The binder covers a patch of a flavodoxin-like domain-containing protein from Actinomycetes where strands meet loops. The strands offer a mix of charged, polar and aliphatic side chains, while the loops display neighboring tyrosines and a stretch rich in aspartate.

Target sequence: MTVHLTYGTATHTGSELAQLITERTGITFNSHDSYYRGKYEAADIPAGRVEIQPNTIPSDDGHDDLYTPNHPDIRTLLLISTSDPNRDLTTQLGSIDGLHPLTERAT

Starting design, a helical minibinder of 85 residues: MISREDLINMIKQAAEKYGVSFEDLLENFDEILEAFDAMEERGGIIPPEDFDSTLDEIFKAKFGKKGREILRALYKLYIKWFNKQ

Structure prediction before any mutation:
């Protein structure tokens, strides 16, 4: 079973959030530049994967399309896919001011 | 779960926007649906790069430079649909 956790922040950029997470957890992110997803950070972890991306969907139509329209103030998403959701990672993330849990999905 | 009718409508919209054959784009119905199912599993997030690379290559081979634009438009249509559910 895999759990997909989404956190969001209104105040941190992706670069800033990656640095904060690295400082708290030791996780080392690699930068990616996808035509489809834009610029994002990603890291493999023992039980899964952690990604950081903008909340904005790339668009030409002049609207601010969002991945999470129910949270329109969120600028940056933190995405965690894990088979072990009760690890120290979630506790360490709780120490980051301005980072909020948004959703959880099980598959 | 996206219905077949909704997916067909998205394919029609993308084909019209980029001036490609609806029938040609419809041939990739199953590949597009597989990507959308992966997105649903992750709450509307575009799939990982290795999945993007596979579908990216299919569309590049079939539609040339327009392929990436078409696929990105399909992803955006799906995300908008997903958020209205």

All structures here are computer models, and every effect on binding is predicted from them, not measured. Each step alters the current lead, which at first is the starting design.

The first step combines p.Glu49Tyr and p.Arg72Asp. In binder helix 3, Glu49 hydrogen-bonds to target His32 and Tyr40; in helix 4, Arg72 lies against target Tyr35 and Tyr36. The variant ranks far worse. It cannot be placed reliably on the target, so its contacts offer no explanation.

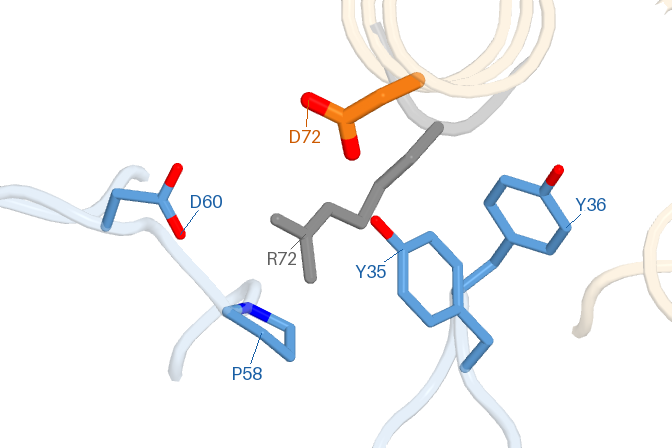
The change p.Arg72Asp, with the old side chain gray, the new one orange, and target Tyr35, Tyr36, Pro58 and Asp60 blue. Throughout, dashed lines are the polar contacts of just the one model drawn; only those that persist from model to model count as bonds in the text.

Next, p.Arg72Ile replaces the same tyrosine-facing arginine, and p.Lys76His replaces a lysine one turn along that touches target Ile57. Predicted affinity is far lower. Again no dependable binding arrangement emerges. Losing long, positive side chains near an acidic loop may matter, but the two effects cannot be separated.

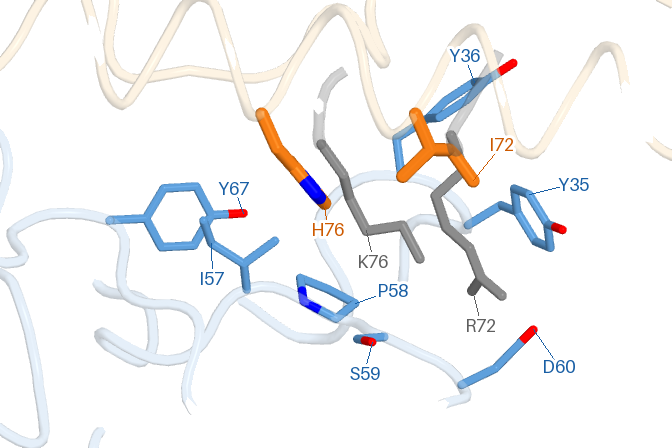
The changes p.Arg72Ile and p.Lys76His near target Tyr35, Tyr36, Ile57 and Asp60.

The pair p.Arg68Val and p.Asn83Pro alters helix 4 residues that meet target Tyr35 and Pro69, respectively. This design is predicted to bind much more weakly. Both contacts persist, and valine also reaches target Tyr36, so lost packing is no explanation. The poor fit of valine and proline to helices may be responsible.

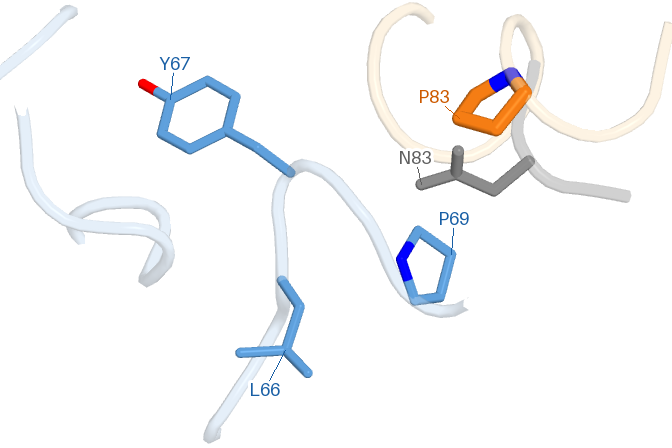
The change p.Asn83Pro beside target Leu66, Tyr67 and Pro69.

In helix 3, p.Asp52Trp replaces an aspartate resting against target Tyr36. The result ranks far worse. Tryptophan still meets that ring, but the binder shifts and its Asp56 loses a hydrogen bond to it, suggesting that the indole is too bulky for the original arrangement.

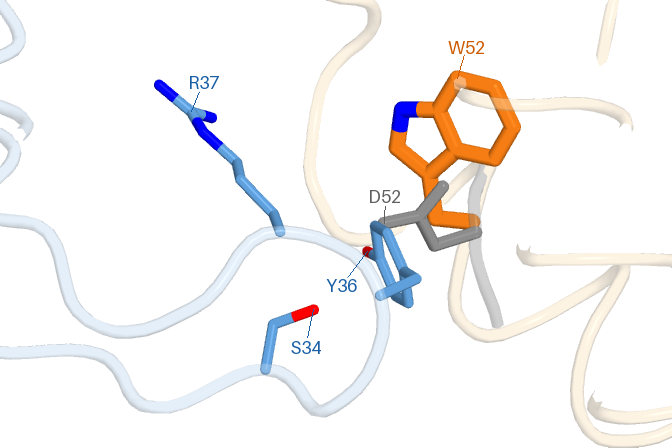
The change p.Asp52Trp with target Ser34, Tyr36 and Arg37.

Binder Asp56, which both touches and hydrogen-bonds to target Tyr36, is altered by p.Asp56Ala, together with p.Arg68Lys beside target Tyr35. Predicted affinity is lower. Lysine keeps the Tyr35 contact, whereas alanine has no lasting partner. The missing hydrogen bond is a plausible cause, though neither change is tested alone.

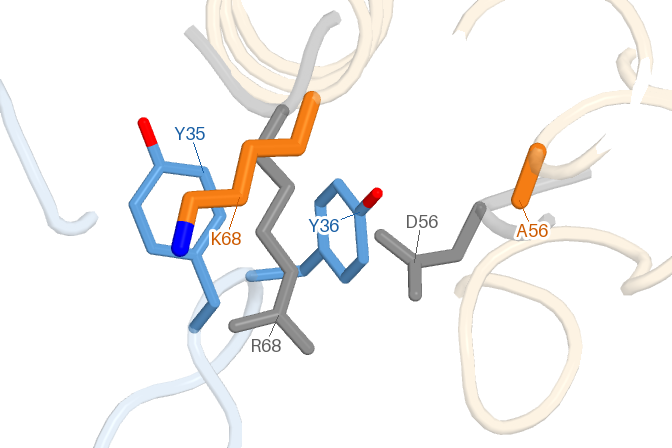
The changes p.Arg68Lys and p.Asp56Ala beside target Tyr35 and Tyr36.

The following step puts p.Glu69Tyr and p.Leu71Tyr into helix 4, where Glu69 only grazes target Tyr35 and Leu71 leans on target Tyr36. It ranks far worse than the current lead. The new Tyr69 meets target Asp60 and Tyr71 stays on Tyr36, while binder Lys80 stops packing against target Asp65. The larger rings may disturb how the helix sits.

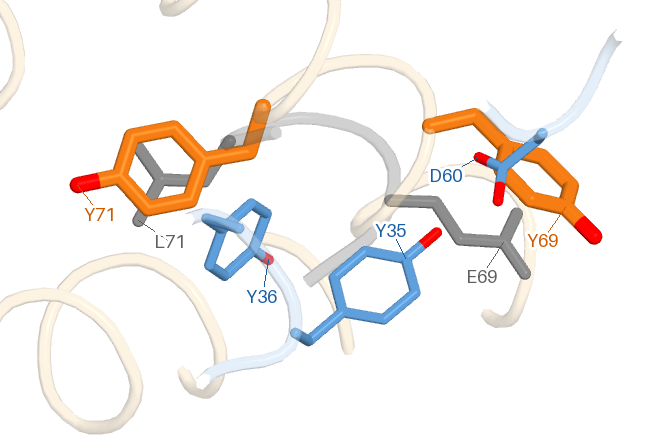
The changes p.Glu69Tyr and p.Leu71Tyr with target Tyr35, Tyr36 and Asp60.

On its own, p.Arg72Trp exchanges the arginine lying across target Tyr35 and Tyr36 for an aromatic residue. Binding is predicted to be much weaker. Tryptophan contacts target Tyr36 and Ile57 but leaves Tyr35, and binder Asp52 comes off Tyr36. A rigid, neutral ring seems a poor substitute for a flexible cation here.

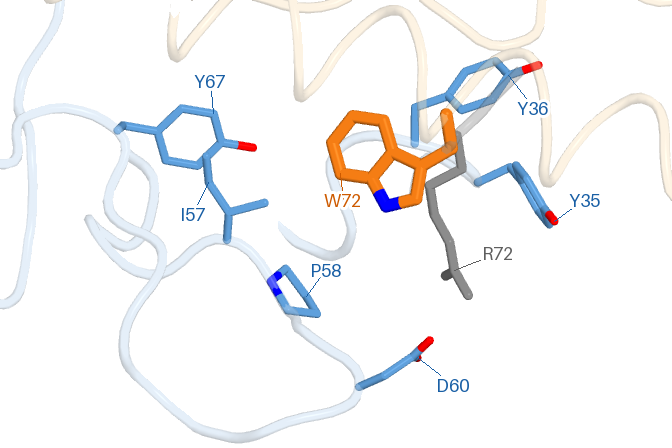
The change p.Arg72Trp among target Tyr35, Tyr36, Ile57 and Asp60.

Then p.Pro47Asp changes a binder loop residue that just brushes target Arg37, while p.Ile79Tyr changes a helix 4 residue set against target Ile57 and Tyr67. The combination ranks far worse. Aspartate gains hydrogen bonds to target Ser34 and Tyr40, but Tyr79 lacks the Ile57 contact. The new polar bonds may not repay the loss of loop stiffness or aliphatic packing.

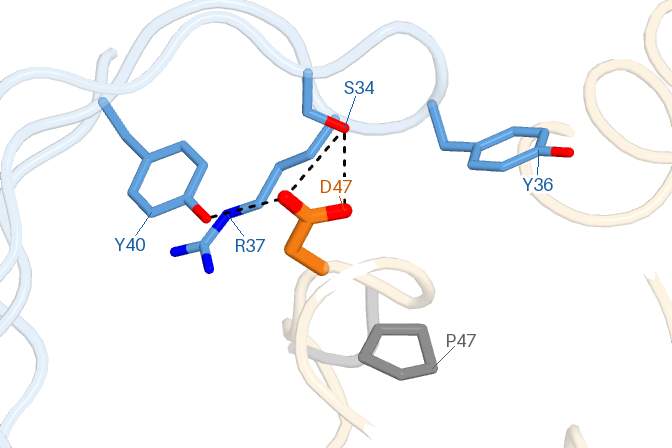
The change p.Pro47Asp near target Ser34, Tyr36, Arg37 and Tyr40.

With p.Glu49Asp, the side chain that hydrogen-bonds to target His32 and Tyr40 loses one methylene group. This variant is predicted to bind more tightly and becomes the current lead. Asp49 keeps the Tyr40 bond and nestles against target Ser34, while neighboring binder Asp50 gains hydrogen bonds to Ser34 and the backbone of target Tyr35. The shorter side chain probably lets this end of helix 3 settle closer.

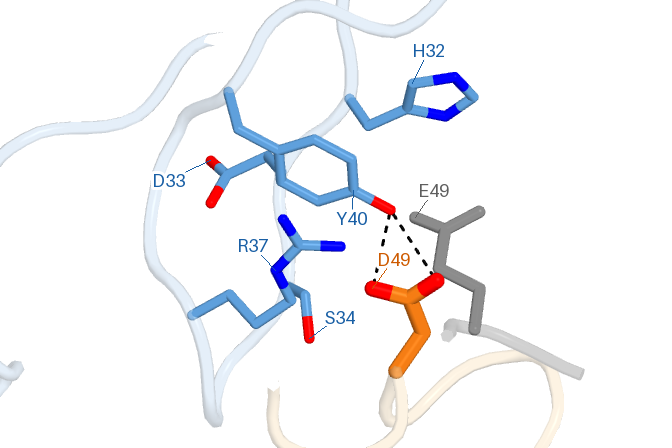
The change p.Glu49Asp with target His32, Ser34, Arg37 and Tyr40.

On that background, p.Met39Tyr alters a helix 2 residue with no stable target contact. Predicted affinity is much lower. Tyrosine finds no partner either, yet binder Asp50 loses its bond to target Ser34 and binder Ile45 leaves target Tyr67. The effect appears indirect, perhaps passing through the binder's own packing.

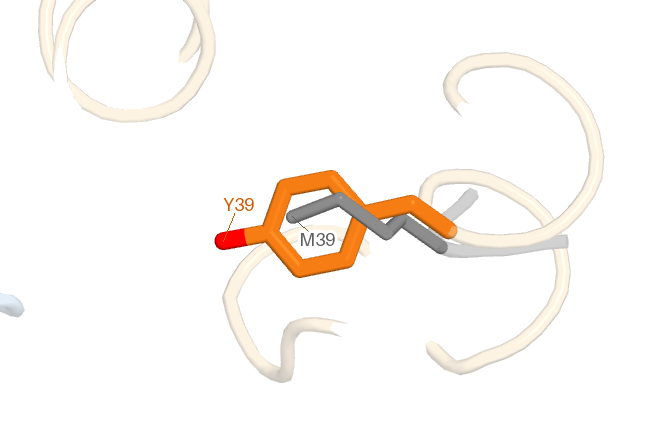
The change p.Met39Tyr, with no target residue near enough to draw.

The changes p.Asp50Phe and p.Phe82Asp come together. Binder Asp50 sits against target Ser34, Tyr35 and Tyr36, and Phe82 in helix 4 lies on target Arg105. The design ranks far worse. Neither replacement holds a steady contact, and the salt bridge from binder Glu40 to Arg105 disappears. Either site could account for the decline.

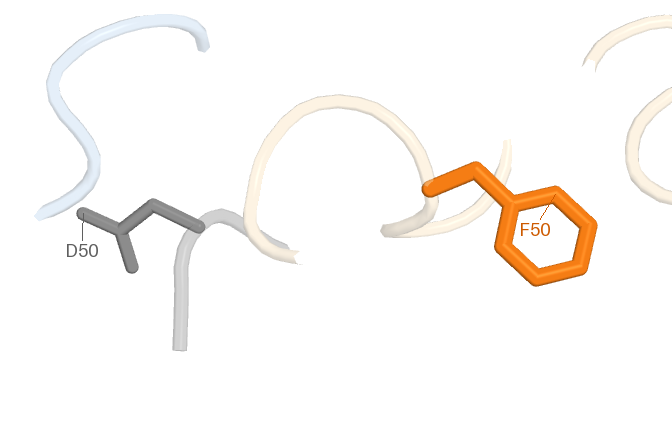
The change p.Asp50Phe, with the old binder overlaid on the new pose and no target residue within drawing range.

Now p.Arg72Ile is tried alone. In the current lead, Arg72 touches target Tyr35, Tyr36, Pro58 and Ser59, hydrogen-bonds to the Tyr35 backbone and forms a salt bridge with target Asp60. The variant is predicted to bind far more weakly. Isoleucine retains only the Tyr36 contact, which suggests that spanning these loops takes arginine's reach and charged tip.

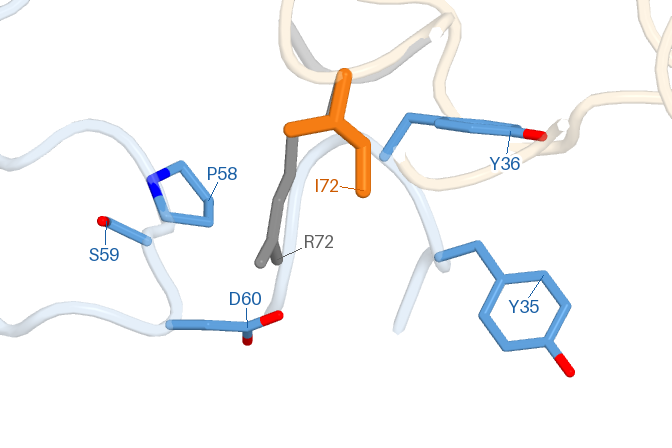
The change p.Arg72Ile among target Tyr35, Tyr36, Pro58, Ser59 and Asp60.

A turn farther along, p.Lys76Pro removes a lysine that touches target Ile57 and pairs with target Asp65. Much lower predicted affinity follows. Proline still meets Ile57 but cannot form the salt bridge, and with no backbone amide hydrogen it may also distort helix 4.

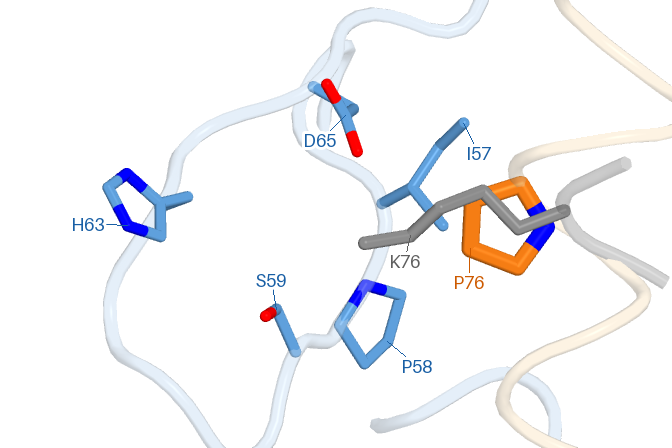
The change p.Lys76Pro near target Ile57, Ser59 and Asp65.

Another step joins p.Asp49Pro, at the contact with target Ser34 and Tyr40, to p.Lys76Arg, at the contact with target Ile57 and Asp65. The pair ranks better, and both changes enter the current lead. Arg76 preserves the lysine's contacts and adds target Ser59. Pro49 has no persistent partner, but binder Phe51 now meets target Tyr36 and binder Asp52 hydrogen-bonds to Ser34. Arginine's broader tip may help, as may proline's rigidity near the start of a helix; neither can be credited separately.

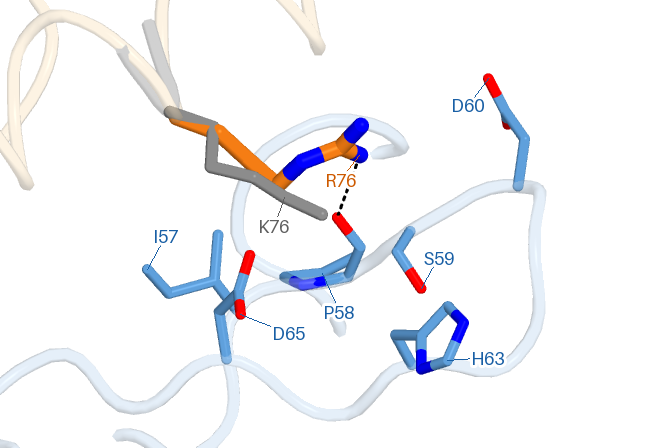
The change p.Lys76Arg with target Ile57, Ser59, Asp60 and Asp65.

In helix 4, p.Tyr75Arg and p.Asn83Ser replace residues that hydrogen-bond to target Tyr67; Tyr75 also presses against that ring, and Asn83 against target Pro69. This design is predicted to bind more weakly. The binder shifts, arginine bonds to the backbone of target Tyr36 and Pro58, and serine makes no lasting contact. The new bonds apparently do not make up for the hold around Tyr67.

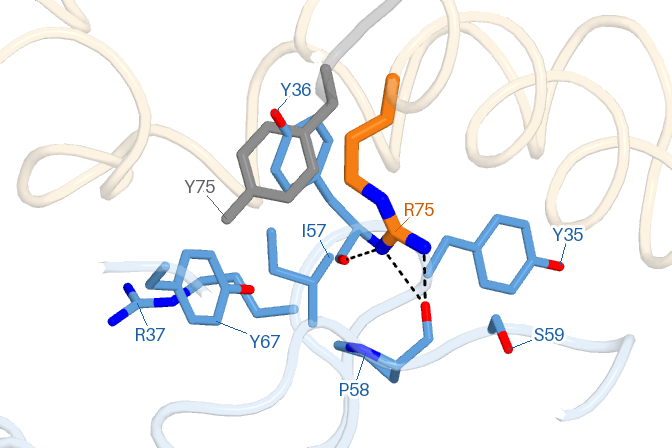
The change p.Tyr75Arg among target Tyr36, Ile57, Pro58 and Tyr67.

In the loop after helix 2, p.Gly43Leu adds a side chain where glycine skims target His4 and Arg105. It ranks far worse. Leucine scarcely reaches Arg105, while binder Glu41 loses its backbone hydrogen bond to His4. The loop may need a conformation that glycine adopts more easily.

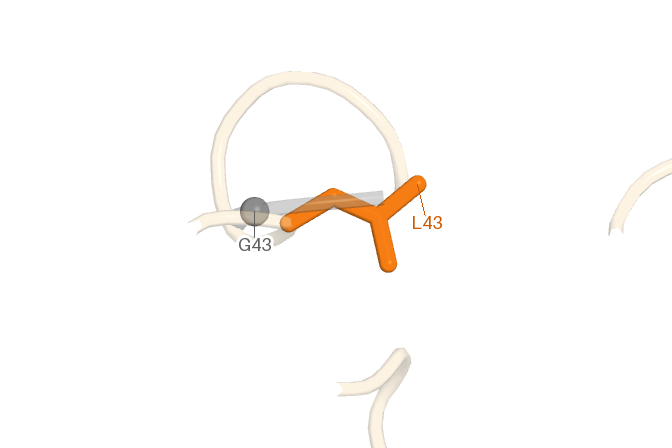
The change p.Gly43Leu, with the old binder superimposed on the new pose and no target residue close enough to show.

In the same loop, p.Ile46Tyr replaces a residue tucked against target Glu51 and Leu79. Predicted affinity is far lower. Tyrosine keeps those partners, adds target Arg37 and hydrogen-bonds to target Ser81, so the contacts do not explain the result.

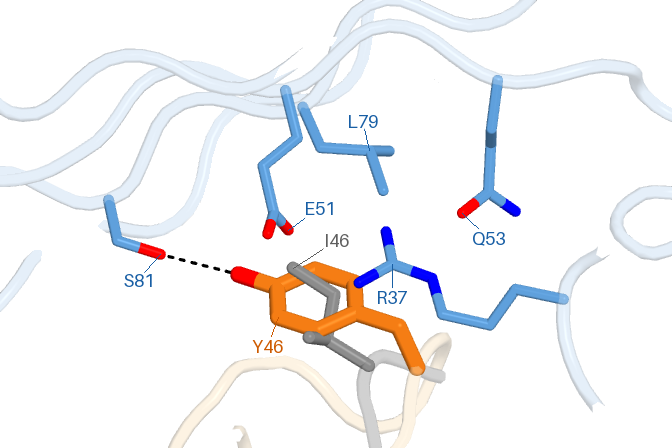
The change p.Ile46Tyr beside target Arg37, Glu51, Leu79 and Ser81.

Back in helix 3, p.Asp52Pro removes the aspartate that hydrogen-bonds to target Ser34. The variant is predicted to bind much more weakly. Proline has no steady partner, the binder moves, and its Asp56 no longer packs against target Tyr36. Both the lost bond and strain in the helix could contribute.

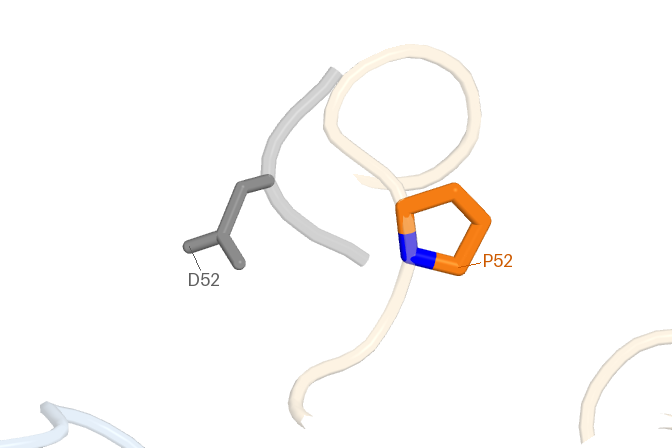
The change p.Asp52Pro, with the old binder laid over the new pose and no target residue near enough to appear.

The best design overall carries p.Glu49Pro, reached by way of aspartate, and p.Lys76Arg. It ranks far better than the start, and its interface is modelled with confidence.

Final sequence: MISREDLINMIKQAAEKYGVSFEDLLENFDEILEAFDAMEERGGIIPPPDFDSTLDEIFKAKFGKKGREILRALYRLYIKWFNKQ

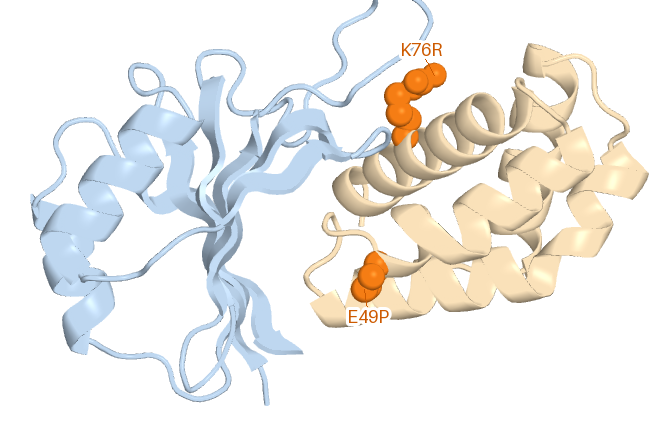
The whole final complex, with the target pale blue, the binder pale orange, and the side chains from p.Glu49Pro and p.Lys76Arg as orange spheres.

The predictions favor a binder whose helix 4 presents long, positive side chains to the target's acidic loop. Binder Arg72 links target Tyr35 and Tyr36 to Asp60, and every variant replacing it ranks far worse. Binder Arg76 and Lys80 pair with target Asp65. Beside them, binder Tyr75, Ile79 and Asn83 supply an aromatic ring, aliphatic packing and hydrogen bonds around target Ile57, Tyr67 and Pro69, although their individual contributions are not isolated.

In helix 3, the favored pattern is a compact residue at position 49, with Asp52 and Asp56 hydrogen-bonding to target Ser34 and Tyr36. Binder Phe51 and Leu71 give that tyrosine hydrophobic neighbors. In the preceding binder loop, the predictions favor keeping Gly43, along with Ile45 and Ile46 over target Leu79.

They disfavor added aromatic bulk at the positions tried, and proline at 52 or 76, even though proline is accommodated at 49. Extra contacts alone are a poor guide on this surface, since several variants gain them and still have lower predicted affinity.